Editing a minibinder against a nuclear transport factor 2 family protein

The target is a nuclear transport factor 2 family protein from Kordiimonadaceae, possibly a single domain of it. Its sequence is: MVNYISSALRGALVSGLALCSVQAQAGDTPQSTIENLFKAMYAGNGAAVRSAFVEDATLDRATKEGGLRRSGFSGWADWVDTQQAGDADERIFGLKVQEFGSLATVWAPFKLWYKGDLVSCGVNTFTLTKIDTDWKIIHGIDRHHDGDCTDFNP

The starting minibinder has 65 residues: MEFSEDDRRLLRRMRSLIRIFMDNNPSDGQAYESLYEKLKNSKDPDEMREIAEKVIDEILDYMRI

This is the structural model for those sequences.
């Protein structure tokens, strides 16, 4: 008796929530999540940067001295909000993606141009999980290259 | 004594990173700016490279960029 009422109400809500079909948008993948992250940086849109992460996600640095700097994403997103569109241009290349159900990793080598100057390069790695229809970053870590970035190709 | 193209590129990279750093660290950024002004007029390219690379490394290790 209760299961039939609950199923009928869920059926009606699901029908009334035909908006759920909007949640299954094409193109939401681990790779597109990371590509869109750096497009948001390029746009100077820190809110869009934040939206790629779960609230307690970390964004760490493997330092060149063999250390670890633990951090979050909020400081970076705030800095992105201060930039004009086009000024902070982090270009990723040679991506490697592995996906297993709701788990993914993305290896993303990068070069960063700031106002047209090549200022840094290195490798990001990201761990993502799928929450409902959206891929979200739960952990990121990068390591900057020790030398000139012109010919960097890891 | 003239800087090589590699030296000029290194100094340009240093300057750009100092400007990014100053967005959030104006006092410490000014110290790096003053150091850059000295380095661009240096007569000792080896010392210039060593100092410039150290500043670049410090900024990259400190800032998320």
């Amino acid at each position: 008796m209760v299961n039939y009422i609950s199923s009928a109400l869920r059926g009606a809500l699901v029908s009334g929530l035909a908006l759920c079909s909007v949640q299954a948008q094409a193109g939401d993948t681990p790779q597109s999540t990371i590509e869109n992250l750096f497009k948001a940086m390029y746009a100077g849109n820190g809110a869009a940067v934040r939206s790629a992460f779960v609230e307690d996600a970390t964004l760490d640095r493997a330092t060149k001295e063999g250390g670890l700097r633990r951090s979050g994403f909020s400081g970076w997103a705030d800095w992105v909000d201060t930039q004009q569109a086009g000024d902070a241009d982090e270009r990723i290349f040679g991506l490697k993606v592995q996906e297993f159900g709701s788990l993914a990793t993305v290896w993303a080598p990068f070069k960063l141009w700031y106002k047209g100057d090549l200022v840094s390069c290195g490798v990001n790695t990201f761990t993502l999980t799928k929450i409902d229809t959206d891929w979200k970053i739960i952990h990121g870590i990068d390591r900057h290259h020790d030398g000139d970035c012109t010919d960097f190709n890891p | 004594m003239e800087f090589s193209e590699d030296d000029r590129r290194l100094l340009r990279r240093m300057r750009s990173l100092i400007r990014i750093f100053m967005d959030n660290n104006p006092s410490d950024g000014q110290a790096y700016e003053s150091l850059y002004e000295k380095l661009k007029n240096s007569k000792d390219p080896d010392e210039m490279r060593e100092i410039a690379e150290k500043v670049i490394d410090e900024i990259l290790d400190y800032m998320r960029i």

The target site combines aromatic and aliphatic side chains (W76, W79, L112, Y114, V119) with basic residues (R61, K64, R69), acidic ones (D117, D148) and H144. The binder meets it with helix 1, helix 3 and its C-terminal tail. Every structure and binding effect described here is computed, not measured. Each variant is built from and compared with the parent, the best design so far.

Q: What does R13D+I65V do to the starting design?

A: It is predicted to diminish binding and is discarded. In the parent, binder R13 lies against target V119 and hydrogen-bonds to its backbone, while binder I65 touches target W79 and L112. The variant cannot be placed reliably, so its contacts are unknown. Either the charge reversal or the smaller terminal side chain could be responsible.

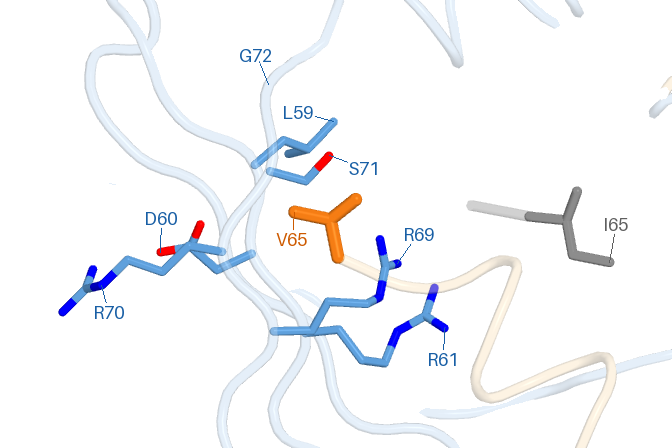
I65V is overlaid on the parent's pose near target L59, R61 and R69, with the old side chain gray, the new one orange and target residues blue. Dashes in these pictures mark polar contacts in a single prediction; the text goes by what most predictions agree on, which may be fewer bonds.

Q: How does D61E, in helix 3, fare?

A: Predicted binding is much stronger, and this variant becomes the parent. Binder residue 61 keeps its backbone hydrogen bond to target R69 and now also rests against target T63. Glutamate has the same charge as aspartate but one more methylene, so the added reach may explain the gain.

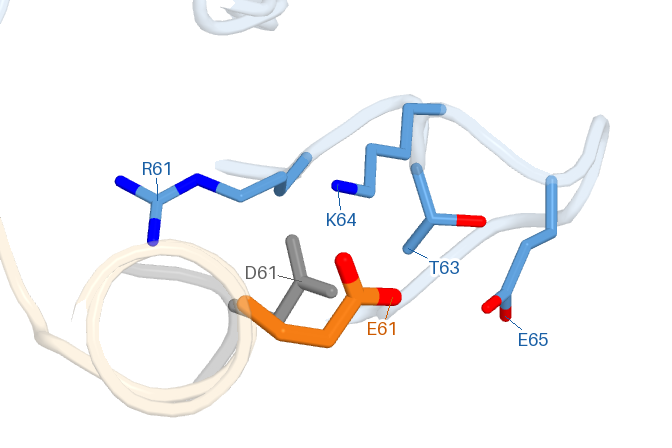
D61E is shown with target R61, T63, K64 and E65.

Q: What happens when the tail receives R64P+I65F?

A: The pair is predicted to boost binding, and both edits are kept. Binder R64 touches target G75 in the parent, whereas proline lies against target W76 and W79. Phenylalanine retains isoleucine's contacts with target W79 and L112, gives up W76, and adds backbone hydrogen bonds to target R61 and H144. Two nonpolar rings plausibly suit this tryptophan-rich patch, though neither edit is tested alone.

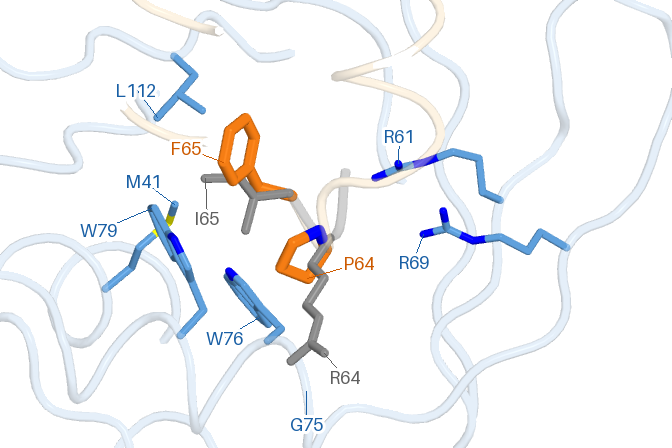
R64P+I65F appears among target M41, R61, W76, W79 and L112.

Q: What is the effect of F21L in helix 1?

A: This variant is expected to be a weaker binder and is dropped. Neither side chain makes lasting contact with the target, although binder M63 loses its contact with target W79. The smaller leucine may support the binder's own fold less well, an indirect effect that the contacts cannot confirm.

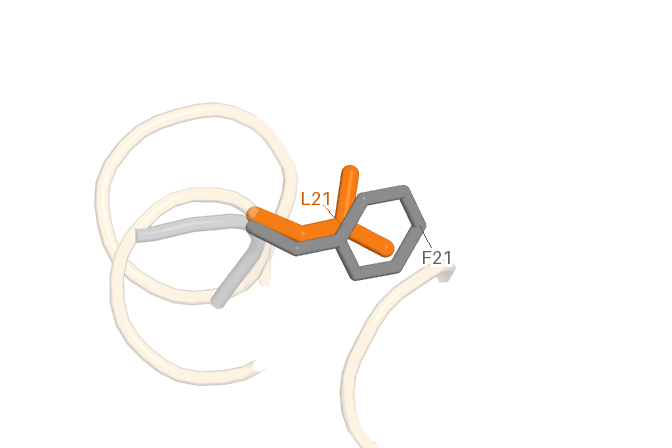
F21L is shown with no target residue near enough to draw.

Q: How does R13K, also in helix 1, compare with the parent?

A: Predicted binding is much weaker, so arginine stays. Binder R13 touches target V119 and hydrogen-bonds to the backbones of target V119 and G147. Lysine bonds to the backbone of target H145 instead, and binder R9 loses its salt bridge to target D148. Positive charge alone seems insufficient; arginine's broad guanidinium group can bridge backbone oxygens that a single amine may struggle to span.

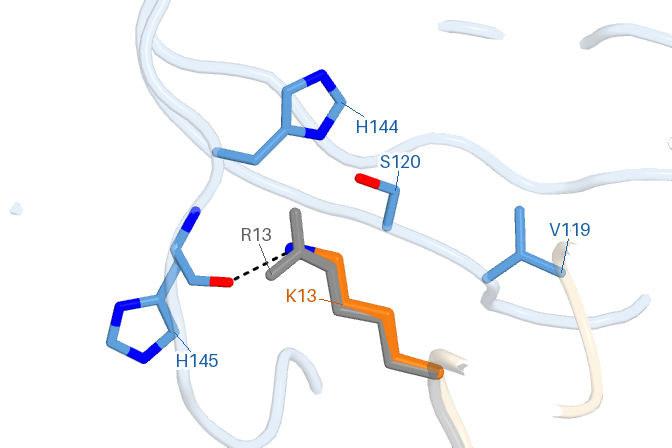
R13K is shown near target V119, S120, H144 and H145, with the parent overlaid on the variant's pose.

Q: What about R13K+L60D?

A: The combination is expected to reduce affinity and is not kept. Lysine touches target V119 but lacks arginine's hydrogen bonds. In helix 3, binder D60 keeps leucine's contacts and adds a salt bridge to target R61 and a hydrogen bond to target H144. The loss is smaller than with R13K alone, suggesting that aspartate partly compensates.

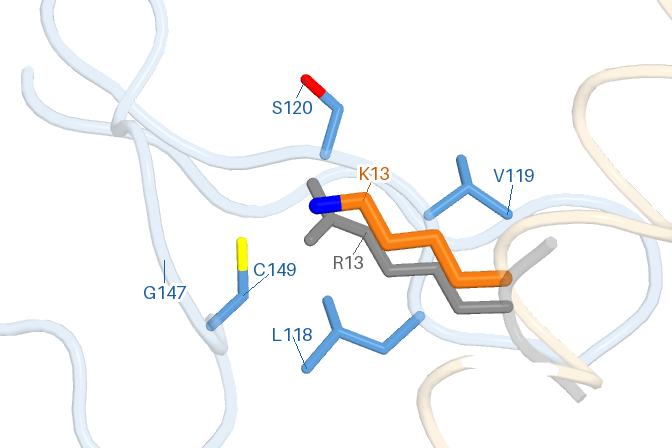
R13K is drawn beside target L118, V119, S120 and G147.

Q: What does M22K do in helix 1?

A: Predicted binding is essentially unchanged, and the parent stands. Neither methionine nor lysine engages the target steadily. Elsewhere, binder R15 gains a salt bridge to target D117 while binder M63 and P64 lose contact with target W79, shifts that may offset each other.

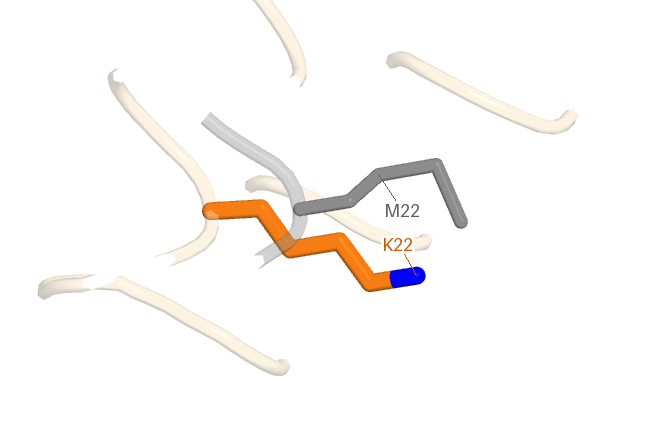
M22K appears with no target residue within drawing distance.

Q: And D6A, near the start of that helix?

A: Expected affinity stays about level, and the edit is not adopted. Binder residue 6 has no consistent target partner before or after, so removing its charge appears to cost the interface nothing.

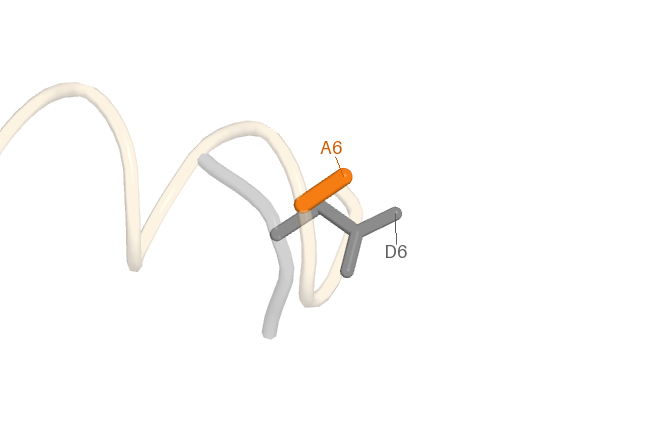
D6A is pictured without any nearby target residue.

Q: What follows from D23P+N41D+L60D, one edit in each helix?

A: The set is predicted to diminish binding sharply and is rejected. Binder D23 only grazes target Y114 in the parent, proline there makes no lasting contact, and binder residue 41 makes none in either form. Binder D60 adds a salt bridge to target K64 and a hydrogen bond to target H144. These contacts do not explain the loss.

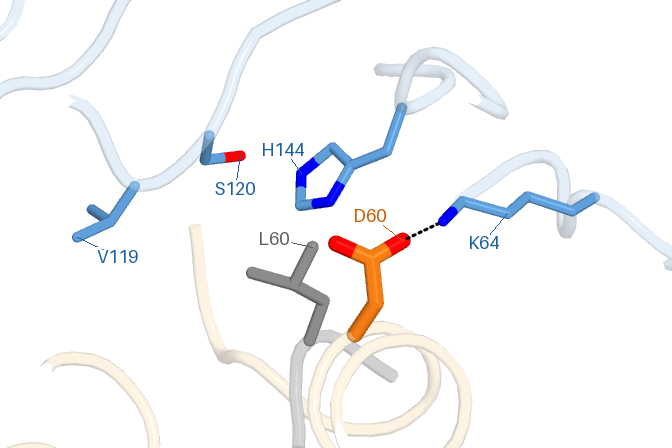
L60D is shown with target K64, V119, S120 and H144.

Q: How does S16G+K43E+D46E+L60D turn out?

A: It is expected to enhance affinity, and all four edits enter the parent. Binder D60 again pairs with target K64 and hydrogen-bonds to target H144, which leucine's side chain cannot do. Glycine gives up serine's hydrogen bond to target D117, but binder R15 and R19 now form salt bridges with that aspartate. Binder residues 43 and 46 have no steady target partners. The new charge pairs may drive the gain, but no single edit can take the credit.

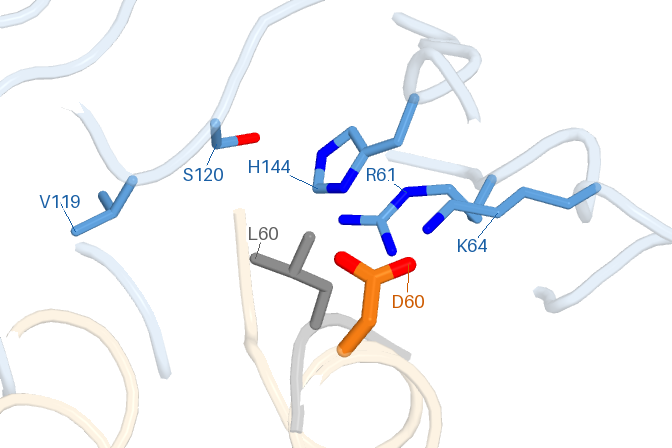
L60D appears alongside target R61, K64, S120 and H144.

Q: What comes of R19L+D23P+M63I?

A: This variant is expected to be a stronger binder and replaces the parent. Binder L19 loses arginine's salt bridge to target D117 but stays against target Y114, a reasonable partner for a nonpolar side chain. Proline trades aspartate's hydrogen bonds to target W79 and Q83 for glancing contact. In the tail, binder I63 keeps a backbone hydrogen bond to target R69 and adds one to target R61, while binder I20 gains one to target W79.

The backbone may simply sit better. D23P also occurs in an earlier variant with much weaker predicted binding, a warning against judging one edit from a combined result.

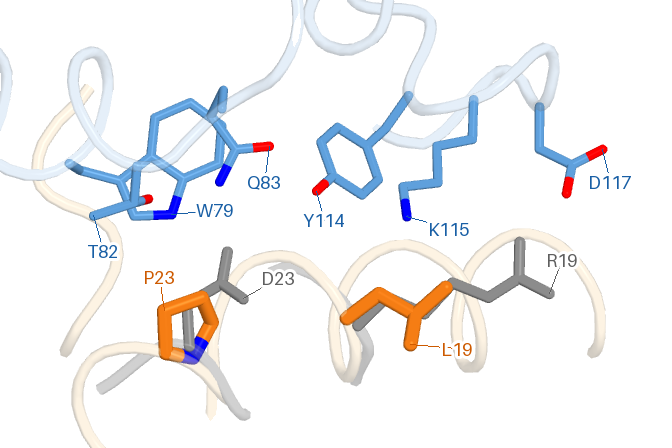
R19L+D23P is shown with target W79, T82, Q83, Y114 and D117.

Q: What is the result of R13Q+L17F+I20V+E61N?

A: Predicted binding is far weaker, and none of the edits is retained. Glutamine hydrogen-bonds to the backbone of target V119 but loses arginine's hold on target G147. Binder F17 touches target S120 as well as V119, and binder V20 and N61 keep their predecessors' partners. Given R13K, losing arginine is a likely contributor, although altered nonpolar fit or the missing charge at binder position 61 could also matter.

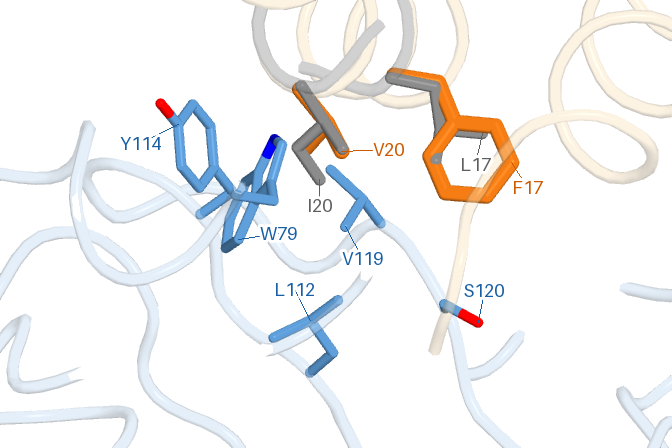
L17F+I20V is drawn with target W79, L112, Y114, V119 and S120.

Q: Where does M1S+R8Y+Y36F leave the design?

A: It leaves predicted binding about the same, so the parent is retained. These binder positions, at the N-terminus and in helices 1 and 2, form no persistent target contacts with either set of side chains, which fits the neutral result.

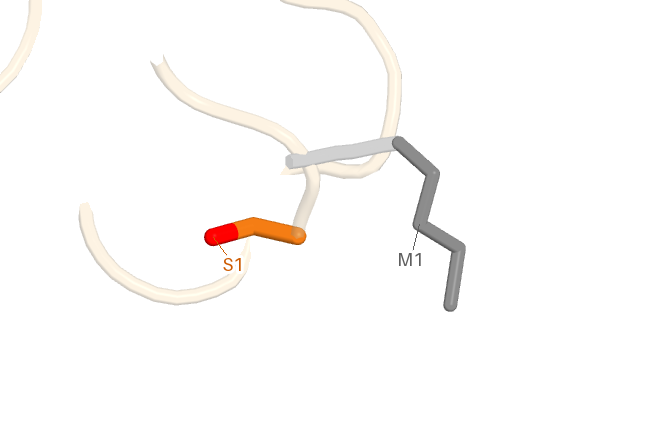
M1S is shown with the parent overlaid on the variant's pose and no target residue nearby.

Q: How about M22K+N25H+Y36F?

A: These edits are expected to reduce affinity and are set aside. None of the three positions engages the target steadily, before or after. M22K and Y36F each occur in neutral variants, so suspicion falls on the loop edit N25H or on the combination, but the contacts offer no clear cause.

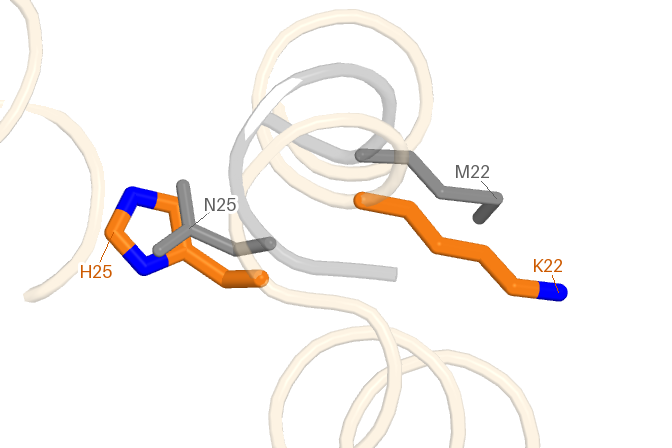
M22K+N25H appears with no target residue close enough to include.

Q: What does R12E+R13Y+L17I+L19I do along helix 1?

A: It is predicted to diminish binding greatly and is discarded. In the parent, binder R12 touches target D117, binder R13 and L17 meet target V119, and binder L19 meets target Y114. The variant has no dependable modelled placement. Removing two arginines and adding a carboxylate near acidic target loops is a plausible cause.

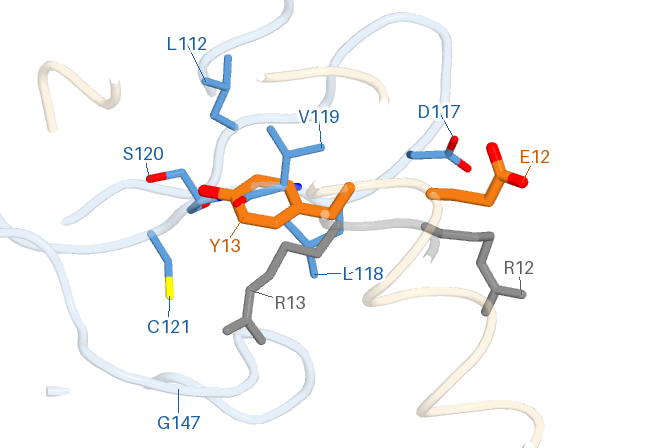
R12E+R13Y is overlaid on the parent's pose near target D117, L118, V119 and G147.

Q: How does R12Q+I20M+E61D+F65M compare?

A: Predicted binding is weaker, and the parent remains. Binder F65 contacts target M41, W76, W79 and L112, with backbone hydrogen bonds to target R61 and H144. Methionine there keeps only W76 and reaches target F38 and L59 instead. Binder Q12 merely brushes target D117, while binder M20 adds contact with target L112. E61D keeps its backbone bond but undoes an earlier favorable edit, so both that reversal and the rearranged tail may contribute.

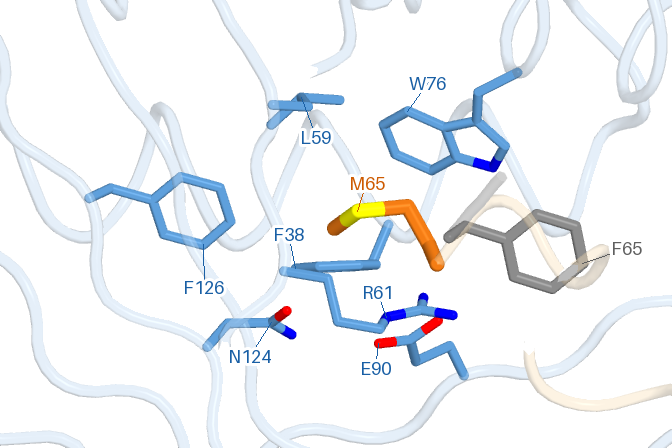
F65M is shown among target F38, L59, R61 and W76.

Q: What happens with M1S+S34E+Y62L?

A: No appreciable change in affinity is predicted, and the edits are not carried forward. Binder residues 1 and 34 still lack steady target partners. At the end of helix 3, leucine skims target R61 and R69 where tyrosine has no lasting contact, apparently too lightly to matter.

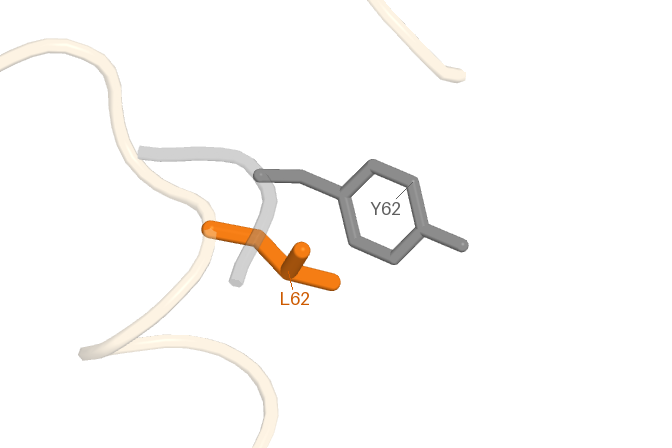
Y62L is pictured with no target residue close enough to draw.

The best design overall carries S16G+R19L+D23P+K43E+D46E+L60D+D61E+M63I+R64P+I65F. It is expected to be a much stronger binder than the starting design, and its interface is modelled with confidence. Its sequence is: MEFSEDDRRLLRRMRGLILIFMPNNPSDGQAYESLYEKLKNSEDPEEMREIAEKVIDEIDEYIPF

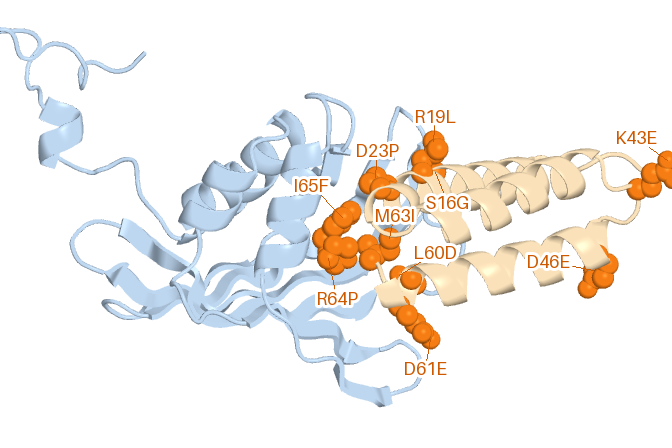
The whole final complex shows the target in pale blue and the binder in pale orange, with side chains that differ from the start as orange spheres.

Along helix 1, the predictions favor arginine at binder position 13, where it touches target V119 and hydrogen-bonds to the backbone of target G147. Every variant replacing it has weaker predicted binding, even with lysine. Binder R9 pairs with target D148 and binder R12 lies against target D117, so acidic replacements look risky. Nonpolar binder L17, L19 and I20 cover target V119, Y114 and W79.

In helix 3, the predictions favor glutamate over aspartate at binder position 61, the clearest gain from a single edit. Aspartate at binder position 60 appears to suit target H144 and its basic neighbors, though it is tested only in combinations. The favored tail has I63 making backbone bonds to target R61 and R69, followed by the rings of P64 and F65 against the target's W76 and W79 patch.

The predictions argue against replacing binder R13, shortening E61 or trading F21 for leucine, even though F21 has no steady target contact. Smaller or more flexible side chains at binder position 65 also deserve caution, although that evidence comes from combined edits.